Researcher: The target is a PRD domain-containing protein from Bacillales, and the binder is an antibody Fv.

Target sequence: MDTLLERLEILEKSNVITENAKAICSKVIEQFVDEENASRYSMLITHLAMAVTRIERNETVYSPPDIIMNEVYLSSHFPAAVEKVAMIEKWMNGNFPEEERKFLYMHFVNVLSKP

Starting Fv: VH: QVQLQQSGADLVRPGASVKLSCTASGFPFTGSMMHWVKQRPEQGLEWIGRISVGDSDTKYAPKFQDKATLTADTSSNTAYLQLSSLTSEDTAVYYCGRGSFISSWGQGTTLTVSS VL: DIVMTQSQKLMSTSVGDRVSITCKASQIINNFLAWYQQKPGQSPKPLIYLASRRHTGVPDRFTGSGSGTDFTLTINNVQSDDLADYFCLQTNEYPRTFGAGTKLELK

In silico complex, binder last:
Amino acid sequence: MDTLLERLEILEKSNVITENAKAICSKVIEQFVDEENASRYSMLITHLAMAVTRIERNETVYSPPDIIMNEVYLSSHFPAAVEKVAMIEKWMNGNFPEEERKFLYMHFVNVLSKP
Amino acid sequence: QVQLQQSGADLVRPGASVKLSCTASGFPFTGSMMHWVKQRPEQGLEWIGRISVGDSDTKYAPKFQDKATLTADTSSNTAYLQLSSLTSEDTAVYYCGRGSFISSWGQGTTLTVSS
Amino acid sequence: DIVMTQSQKLMSTSVGDRVSITCKASQIINNFLAWYQQKPGQSPKPLIYLASRRHTGVPDRFTGSGSGTDFTLTINNVQSDDLADYFCLQTNEYPRTFGAGTKLELK
């Protein structure tokens, strides 16, 4: 938990991520992350911070491979992943491009699938 | 808007069991941390435990390990606190709370244990 | 278990004053501390998380400070609406533990 919060501070102070990206990630941490699952969320939080920053800077990414996304869409955790991305979009007052949304679905499905 | 709606006041006999409910709306329930807190005037606020919704992992305060059972139902967005072998010491107001920092609270349920 | 100590059970103040409520942890909790306000017959209202971050809608006259073991909630320009009980909570580890509370009342 402490390492995750420190990383966001460093990334924001060095202008790797925007202040708004840090704020969005802090809301995700507040709702879904505690000291027991923080290591599972590390890649998701870093990716989300970069994704929000890319949107604000008019930068794009390539989509994940369709083979990976087919597995994501078939997961029993996919409906929960969709719900979480939708809430993040409300906090942003905007939508992720489909390419970014796909990566976020993949990350949330992975985190929810951990034993 | 985030809401945690708790079940109404209850009057129960010593030795019985009770199941208190907390219904969530306005946020993704699956993957959330749901907490329960006991309040008596002379004992202040006592943390009972938390459940990680979705993976069903639970943590309890040692004092409540044999008293309380936390469950959640993702189909109804409802968290439950079951209290067993009730005594007069269980007479209290019980709160549910959400998130790593317990940032949202239900209105409380008054439980009275009396013969 | 981490013991949270609020050494003042009762503090008397006047409207317009500056009040500081303290909370001490029995071991290092970095900045994992929250503050709550509670009025009679109501649920706790969140004020501060991560020692110094205000929740949405909390007036900026409420300030949290401290790290490690020693924490302070400061209320500037106390209003009559601020008269309540104040609790700290450590959020560093399980079990979560509360301070016993500090009641703020008028002189």
């Amino acid at each position: 938990m402490d390492t995750l919060l420190e990383r966001l501070e460093i990334l924001e102070k060095s202008n790797v991520i925007t202040e708004n990206a840090k704020a969005i990630c802090s809301k995700v941490i507040e709702q879904f992350v505690d000291e027991e699952n923080a290591s599972r969320y590390s890649m998701l939080i870093t990716h989300l911070a970069m994704a929000v920053t890319r949107i604000e800077r008019n930068e794009t990414v390539y989509s994940p491979p369709d083979i990976i996304m087919n597995e994501v869409y078939l997961s029993s955790h996919f409906p929960a992943a969709v719900e979480k991305v939708a809430m993040i979009e409300k906090w942003m007052n905007g939508n992720f491009p489909e390419e970014e949304r796909k990566f976020l679905y993949m990350h949330f499905v992975n985190v929810l699938s951990k034993p | 808007q985030v809401q945690l709606q708790q079940s109404g006041a209850d009057l129960v006999r010593p030795g019985a069991s009770v199941k208190l409910s907390c219904t969530a709306s306005g946020f993704p329930f699956t993957g959330s941390m749901m907490h329960w807190v006991k309040q008596r005037p002379e004992q202040g606020l006592e943390w009972i435990g938390r459940i990680s919704v979705g993976d069903s992992d639970t943590k309890y305060a040692p004092k409540f390990q044999d008293k309380a059972t936390l469950t959640a139902d993702t189909s109804s967005n409802t968290a439950y606190l079951q209290l067993s072998s009730l005594t007069s010491e269980d007479t209290a107001v019980y709160y549910c709370g959400r998130g790593s920092f317990i940032s949202s609270w239900g209105q409380g349920t008054t439980l009275t244990v009396s013969s | 278990d981490i013991v949270m100590t609020q050494s003042q059970k009762l503090m008397s103040t006047s409207v317009g004053d500056r009040v500081s409520i303290t909370c001490k942890a029995s071991q290092i909790i970095n900045n994992f501390l929250a503050w709550y306000q509670q009025k009679p017959g109501q649920s706790p209202k969140p004020l501060i998380y991560l020692a110094s971050r205000r929740h949405t809608g909390v007036p900026d006259r409420f300030t949290g400070s401290g790290s490690g073991t020693d924490f302070t909630l400061t209320i500037n320009n106390v209003q009559s609406d601020d008269l309540a009980d104040y609790f700290c909570l450590q959020t560093n580890e399980y079990p979560r533990t509360f301070g016993a509370g500090t009641k703020l009342e008028l002189k």

Where is the site?

Modeller: It is a mostly helical surface that includes the target's N-terminus, the helix carrying Glu30 and Gln31, the acidic loop from Asp34 to Glu36, and a patch around Lys84 and Met87. All structures and binding effects here are computed predictions, not measurements. Numbering runs sequentially along each chain, without an antibody scheme, and each variant is compared with its parent, the best design so far.

Researcher: What happens with heavy-chain G31M plus light-chain N30R?

Modeller: Predicted binding is sharply reduced. In the parent, heavy-chain Gly31 just grazes target Gln31, Phe32, Lys84 and Leu112, while light-chain Asn30 brushes target Asp2. The variant cannot be placed reliably on the target, so its contacts are unknown, and neither mutation can be blamed alone.

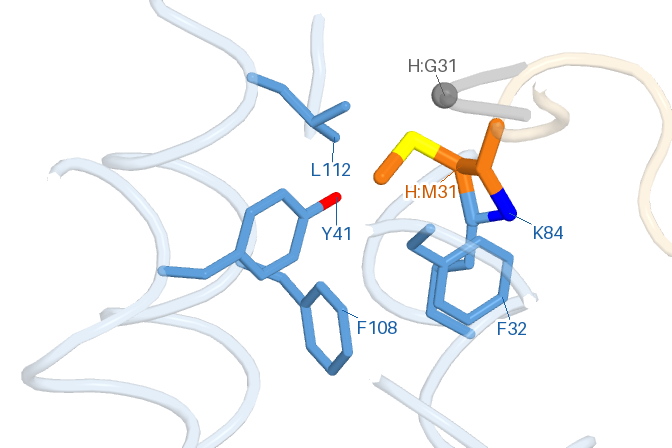
Heavy-chain G31M is shown near target Phe32, Lys84 and Leu112, with the old side chain gray, the new one orange and target residues blue. The close-ups each come from a single predicted structure, whose polar contacts are dashed; only those that persist from model to model count as bonds in the text.

Researcher: And heavy-chain F27I with light-chain Y94L?

Modeller: That ranks far worse, with no dependable binding geometry. Light-chain Tyr94 originally lies along the target's acidic loop, hydrogen bonding to Asp34 and making a backbone hydrogen bond with Glu35. Heavy-chain Phe27 only skims target Gln31, Glu83 and Met87. Leucine lacks tyrosine's ring and hydroxyl, a plausible cost beside that loop, though the pair does not isolate it.

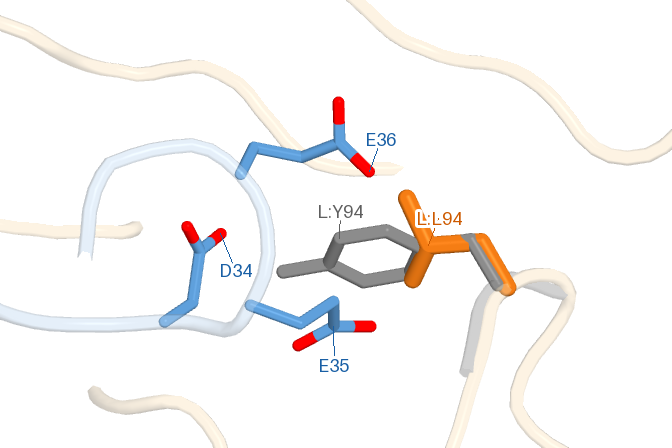
Light-chain Y94L is overlaid on the parent's pose beside target Asp34, Glu35 and Glu36.

Researcher: What about light-chain F32I alone?

Modeller: Computed binding goes down. The phenylalanine rests against target Met1, Asp2 and Leu5, whereas isoleucine reaches only Leu5. Light-chain Arg53 also ends up near the similarly charged target Lys22. The broad ring probably covers the target's N-terminus better than a shorter, branched side chain does.

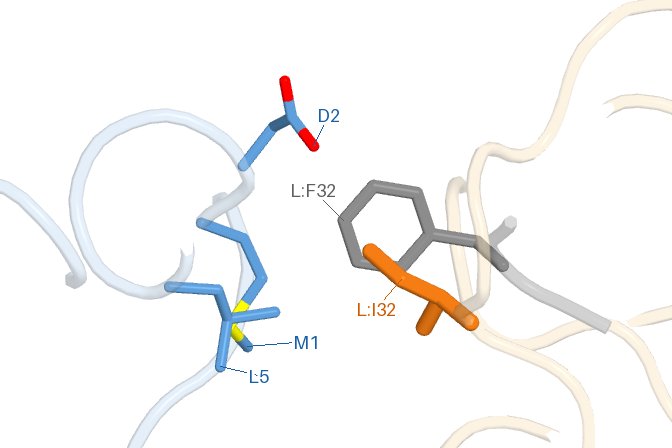
Light-chain F32I appears with target Met1, Asp2 and Leu5.

Researcher: How does heavy-chain G31S/S100N with light-chain N30Q fare?

Modeller: It is expected to reduce affinity greatly. Heavy-chain Ser100, in CDR-H3, pairs its backbone with that of target Glu30 and hydrogen bonds to the backbone of target Val33. The other two positions make only marginal contact. No trustworthy complex emerges to show what the replacements do.

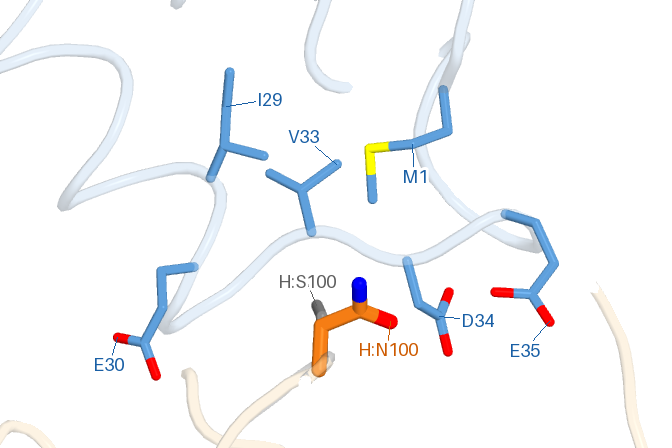
Heavy-chain S100N is superimposed on the parent's pose near target Glu30, Val33 and Asp34.

Researcher: What does light-chain R96Y do?

Modeller: The variant ranks far worse, and its placement is uncertain. Light-chain Arg96, in CDR-L3, forms a salt bridge with target Glu35. Neutral tyrosine cannot replace that charge pairing, so this lone mutation suggests that a positive charge matters here.

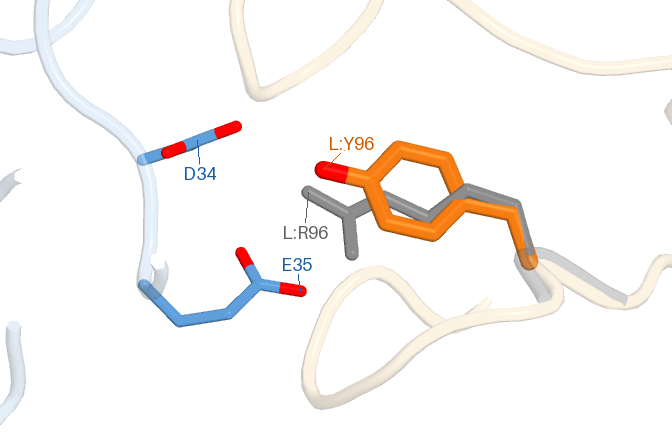
Light-chain R96Y is laid onto the parent's pose next to target Asp34 and Glu35.

Researcher: And heavy-chain S100N combined with light-chain N30D/R53I?

Modeller: Computed binding falls steeply, leaving no credible arrangement to inspect. Light-chain R53I removes the charge that pairs with target Glu9, N30D introduces an acid near target Asp2, and heavy-chain S100N alters a residue that bonds to the target's backbone. Any of these could contribute.

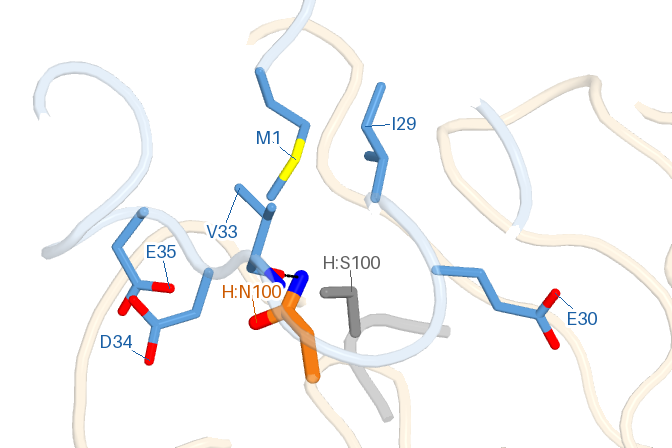
Heavy-chain S100N is drawn among target Ile29, Glu30, Val33 and Asp34.

Researcher: What about heavy-chain R98N?

Modeller: Predicted binding is improved, and this becomes the parent. At the base of CDR-H3, arginine both presses against target Gln31 and hydrogen bonds to it. Asparagine keeps a hydrogen bond with less bulk. Meanwhile, heavy-chain Phe27 settles against target Gln31, and heavy-chain Ser32 against target Phe32. The shorter side chain may let CDR-H1 fit more closely.

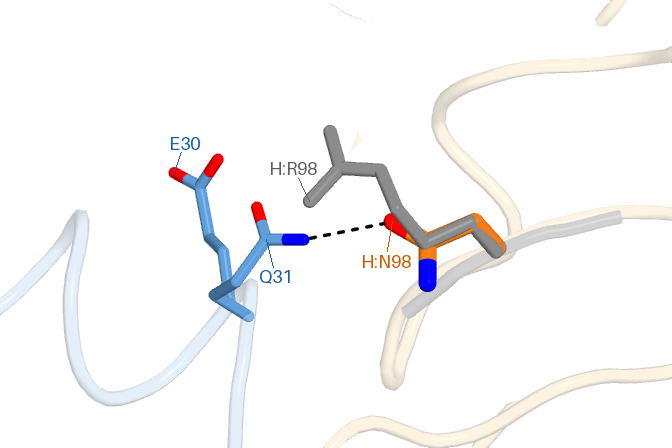
Heavy-chain R98N is shown beside target Glu30 and Gln31.

Researcher: On that parent, what comes of heavy-chain G31L with light-chain N30G?

Modeller: They are expected to reduce affinity substantially. Heavy-chain Gly31 lightly touches target Phe32, Lys84 and Leu112, and light-chain Asn30 hardly meets target Asp2. Leucine adds bulk to one loop while glycine adds flexibility to another, but the modelled complex is too uncertain to explain the loss.

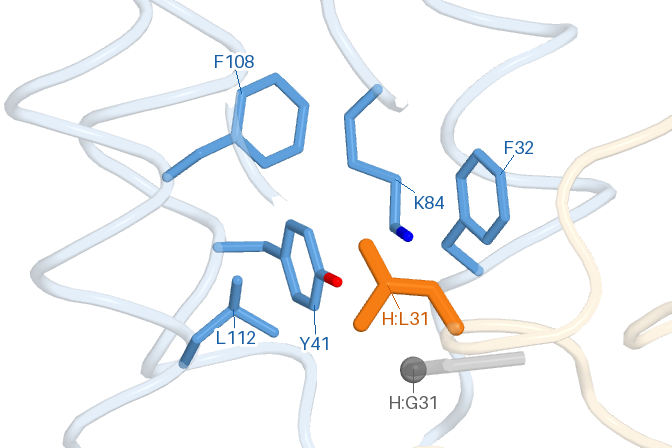
Heavy-chain G31L appears near target Phe32, Tyr41, Lys84 and Leu112.

Researcher: And heavy-chain G31I by itself?

Modeller: It ranks far worse, with no reliable fit to the target. Here the loss belongs to replacing the glycine alone, despite its faint contact with target Phe32, Lys84 and Leu112. Glycine may allow a close approach or a backbone shape that larger residues disturb.

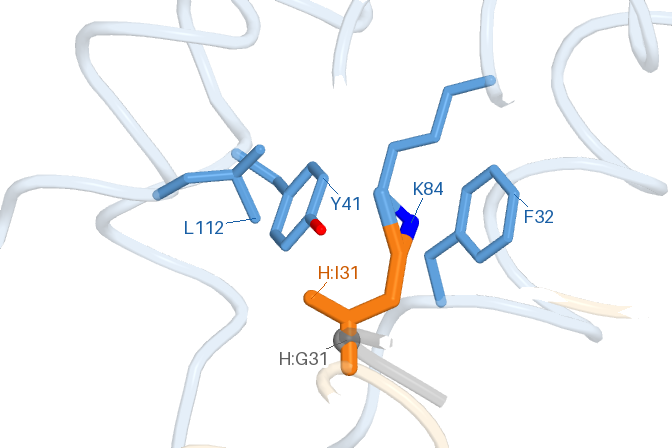
Heavy-chain G31I is pictured with target Phe32, Tyr41, Lys84 and Leu112.

Researcher: How about heavy-chain P28F/S100E?

Modeller: Predicted binding drops heavily, and the variant's contacts cannot be assigned. In the parent, heavy-chain Pro28 nestles against target Phe32, Glu83, Lys84 and Met87, while heavy-chain Ser100 bonds to the backbone of target Ile29, Glu30 and Val33. Phenylalanine gives up proline's compact rigidity, and glutamate brings negative charge toward an acidic surface. Either could be responsible.

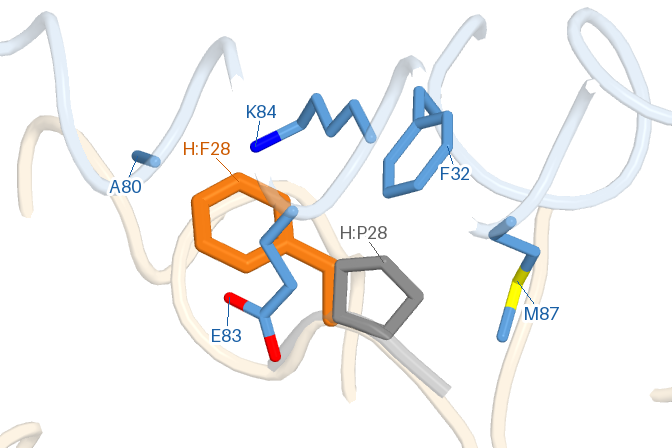
Heavy-chain P28F is overlaid on the parent's pose by target Phe32, Glu83, Lys84 and Met87.

Researcher: What of heavy-chain G31F/S100N with light-chain F32K?

Modeller: This ranks far below the parent and yields no convincing complex. It replaces heavy-chain Gly31, changes the serine that bonds to the target's backbone, and removes the light-chain ring covering target Met1, Asp2 and Leu5. Both the glycine and the ring are sensitive to single mutations, but their shares here cannot be separated.

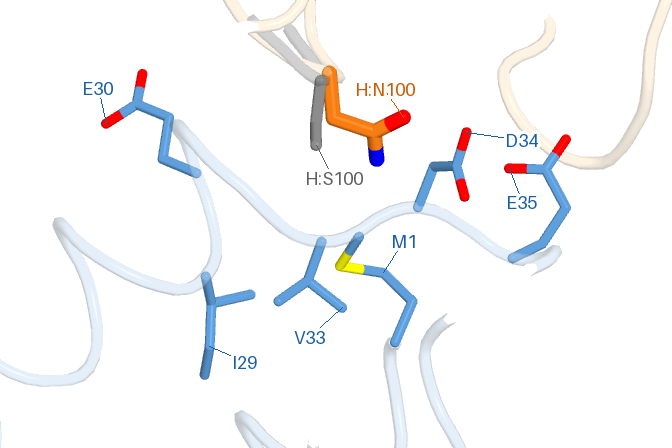
Heavy-chain S100N is displayed with target Ile29, Glu30 and Val33.

Researcher: And heavy-chain F27I/T30E/S100R?

Modeller: The combination is expected to enhance affinity, and all three mutations carry forward. Heavy-chain Glu30 keeps threonine's backbone hydrogen bond with target Lys84, adds a hydrogen bond to target His77 and leans on target Ala80. Heavy-chain Ile27 retains contact with target Met87 but gives up target Gln31.

Heavy-chain Arg100 loses serine's bonds to target Ile29 and Val33 while preserving the backbone pairing with target Glu30. It also lies against target Met1 and Asp34 and forms a salt bridge with target Glu35. Elsewhere, heavy-chain Ser103 and light-chain Leu50 gain packing, light-chain Arg53 loses its bridge to target Glu9, and heavy-chain Asp57 approaches the likewise negative target Glu36. The new contacts may outweigh those costs, though no one mutation can take the credit.

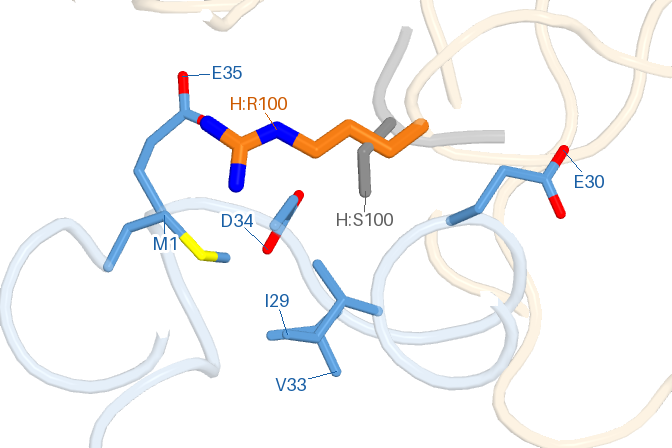
Heavy-chain S100R is shown with target Met1, Glu30, Asp34 and Glu35.

Researcher: What follows from heavy-chain R100S/F101G?

Modeller: Computed binding goes up, making this the parent. The restored heavy-chain Ser100 gives up arginine's salt bridge but hydrogen bonds to the backbone of target Glu30, Gln31 and Val33. At heavy-chain position 101, a ring resting on target Glu30 gives way to a backbone-to-backbone hydrogen bond with it.

Heavy-chain Ser103 trades packing against target Glu30 for a hydrogen bond to target Gln31. Light-chain Asn30 and Tyr49 gain contact with target Asp2 and Lys27, respectively, while heavy-chain Met33 loses target Phe32 and Val33. A slimmer CDR-H3 seems to fit the helix better, although the two mutations are not separated.

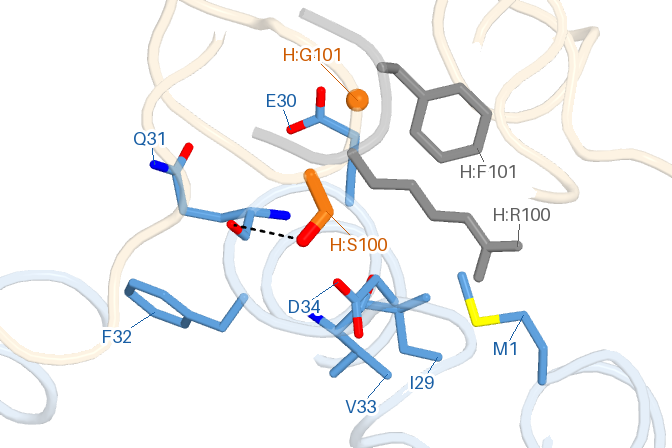
Heavy-chain R100S/F101G appears alongside target Glu30, Gln31 and Val33.

Researcher: How does heavy-chain E30T/D55N/G101F compare?

Modeller: Predicted binding is greatly reduced. Heavy-chain Thr30 keeps the backbone bond with target Lys84 but loses target His77 and Ala80. Heavy-chain Asp55 has a salt bridge to target Lys114, which neutral asparagine merely brushes. Heavy-chain Phe101 exchanges glycine's backbone bond with target Glu30 for packing, and neighbouring CDR-H3 residues lose hydrogen bonds to target Gln31. Some packing returns around target Phe32 and Val33, apparently too little to offset the combined polar losses.

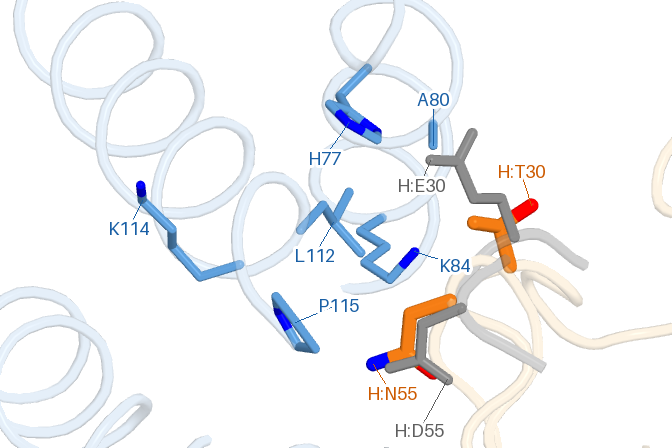
Heavy-chain E30T/D55N is drawn with target His77, Ala80, Lys84 and Lys114.

Researcher: And heavy-chain G31F/G101F with light-chain E93T?

Modeller: That variant ranks far worse. Unlike glycine, heavy-chain Phe31 packs broadly, against target Phe32, Ala80, Lys84, Phe108 and Leu112. However, heavy-chain Ile27 loses target Met87, and heavy-chain Glu30 loses its backbone bond with target Lys84. Heavy-chain Phe101 rests on target Met1 and Glu30 without glycine's backbone bond, and light-chain Thr93 lacks glutamate's backbone bond with target Glu35. The rings may gain contact at the price of displacing their loops, but the individual effects are unresolved.

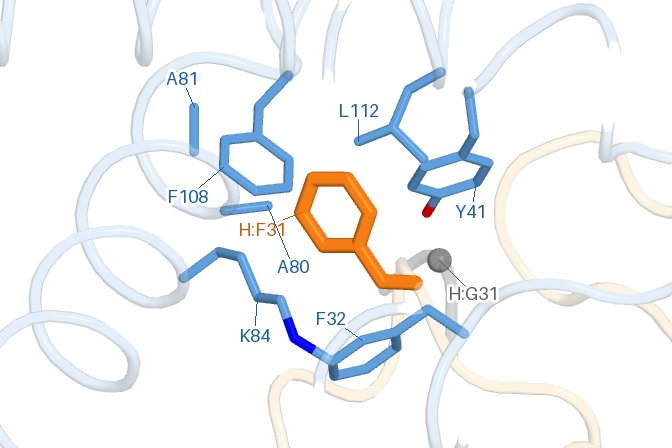
Heavy-chain G31F is shown among target Phe32, Ala80, Lys84, Phe108 and Leu112.

Researcher: What does heavy-chain I102L do?

Modeller: Predicted binding is essentially unchanged, so the parent stays. Isoleucine and leucine both scarcely reach target Glu30, which probably explains why exchanging these similar side chains matters so little.

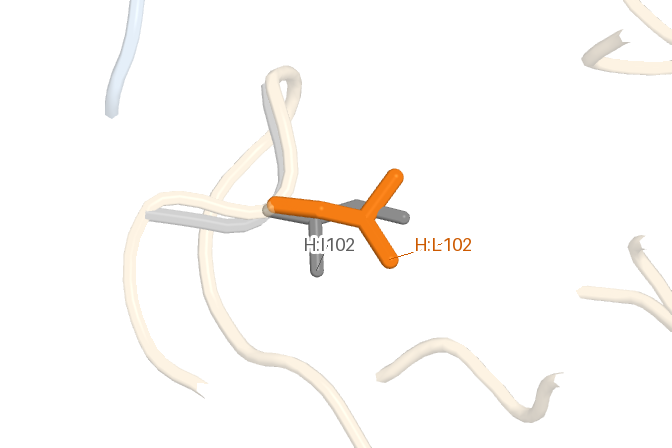
Heavy-chain I102L is shown with no target residue near enough to draw.

Researcher: Which design is best overall?

Modeller: The one carrying heavy-chain F27I/T30E/R98N/F101G, with heavy-chain Ser100 restored and the light chain unchanged. It ranks far better than the starting Fv, and its interface is predicted with confidence.

Final Fv: VH: QVQLQQSGADLVRPGASVKLSCTASGIPFEGSMMHWVKQRPEQGLEWIGRISVGDSDTKYAPKFQDKATLTADTSSNTAYLQLSSLTSEDTAVYYCGNGSGISSWGQGTTLTVSS VL: DIVMTQSQKLMSTSVGDRVSITCKASQIINNFLAWYQQKPGQSPKPLIYLASRRHTGVPDRFTGSGSGTDFTLTINNVQSDDLADYFCLQTNEYPRTFGAGTKLELK

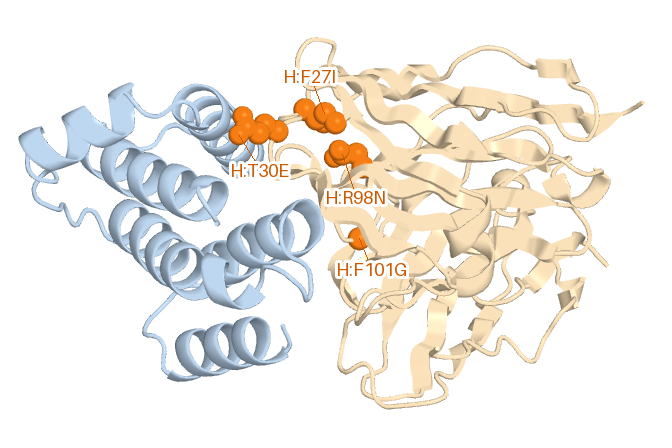
The whole final complex shows the target in pale blue, the binder in pale orange and the side chains that differ from the start as orange spheres.

Researcher: What does this target want from a binder?

Modeller: The predictions favor a compact CDR-H3 that hydrogen bonds around target Glu30 and Gln31, using heavy-chain Asn98, Ser100, Gly101 and Ser103. Arginine is also accommodated at position 100. In CDR-H1, they favor nonpolar Ile27 and Pro28 against target Met87, glutamate at position 30 reaching target His77, and glycine at position 31.

The target's acidic loop is met by positive heavy-chain Arg50 and Lys59 and light-chain Arg96, together with hydrogen bonding from light-chain Tyr94. Negative heavy-chain Asp55 pairs with target Lys114, and aromatic light-chain Phe32 covers the target's N-terminus. Single mutations support heavy-chain Gly31 and Asn98 and light-chain Phe32 and Arg96, while the other preferences rest on combinations or modelled contacts.

The predictions argue against enlarging heavy-chain Gly31, removing the light-chain Arg96 charge or trimming the light-chain Phe32 ring. Less directly, they disfavor asparagine or glutamate at heavy-chain position 100, and bulk at position 101 that adds packing at the expense of backbone hydrogen bonds.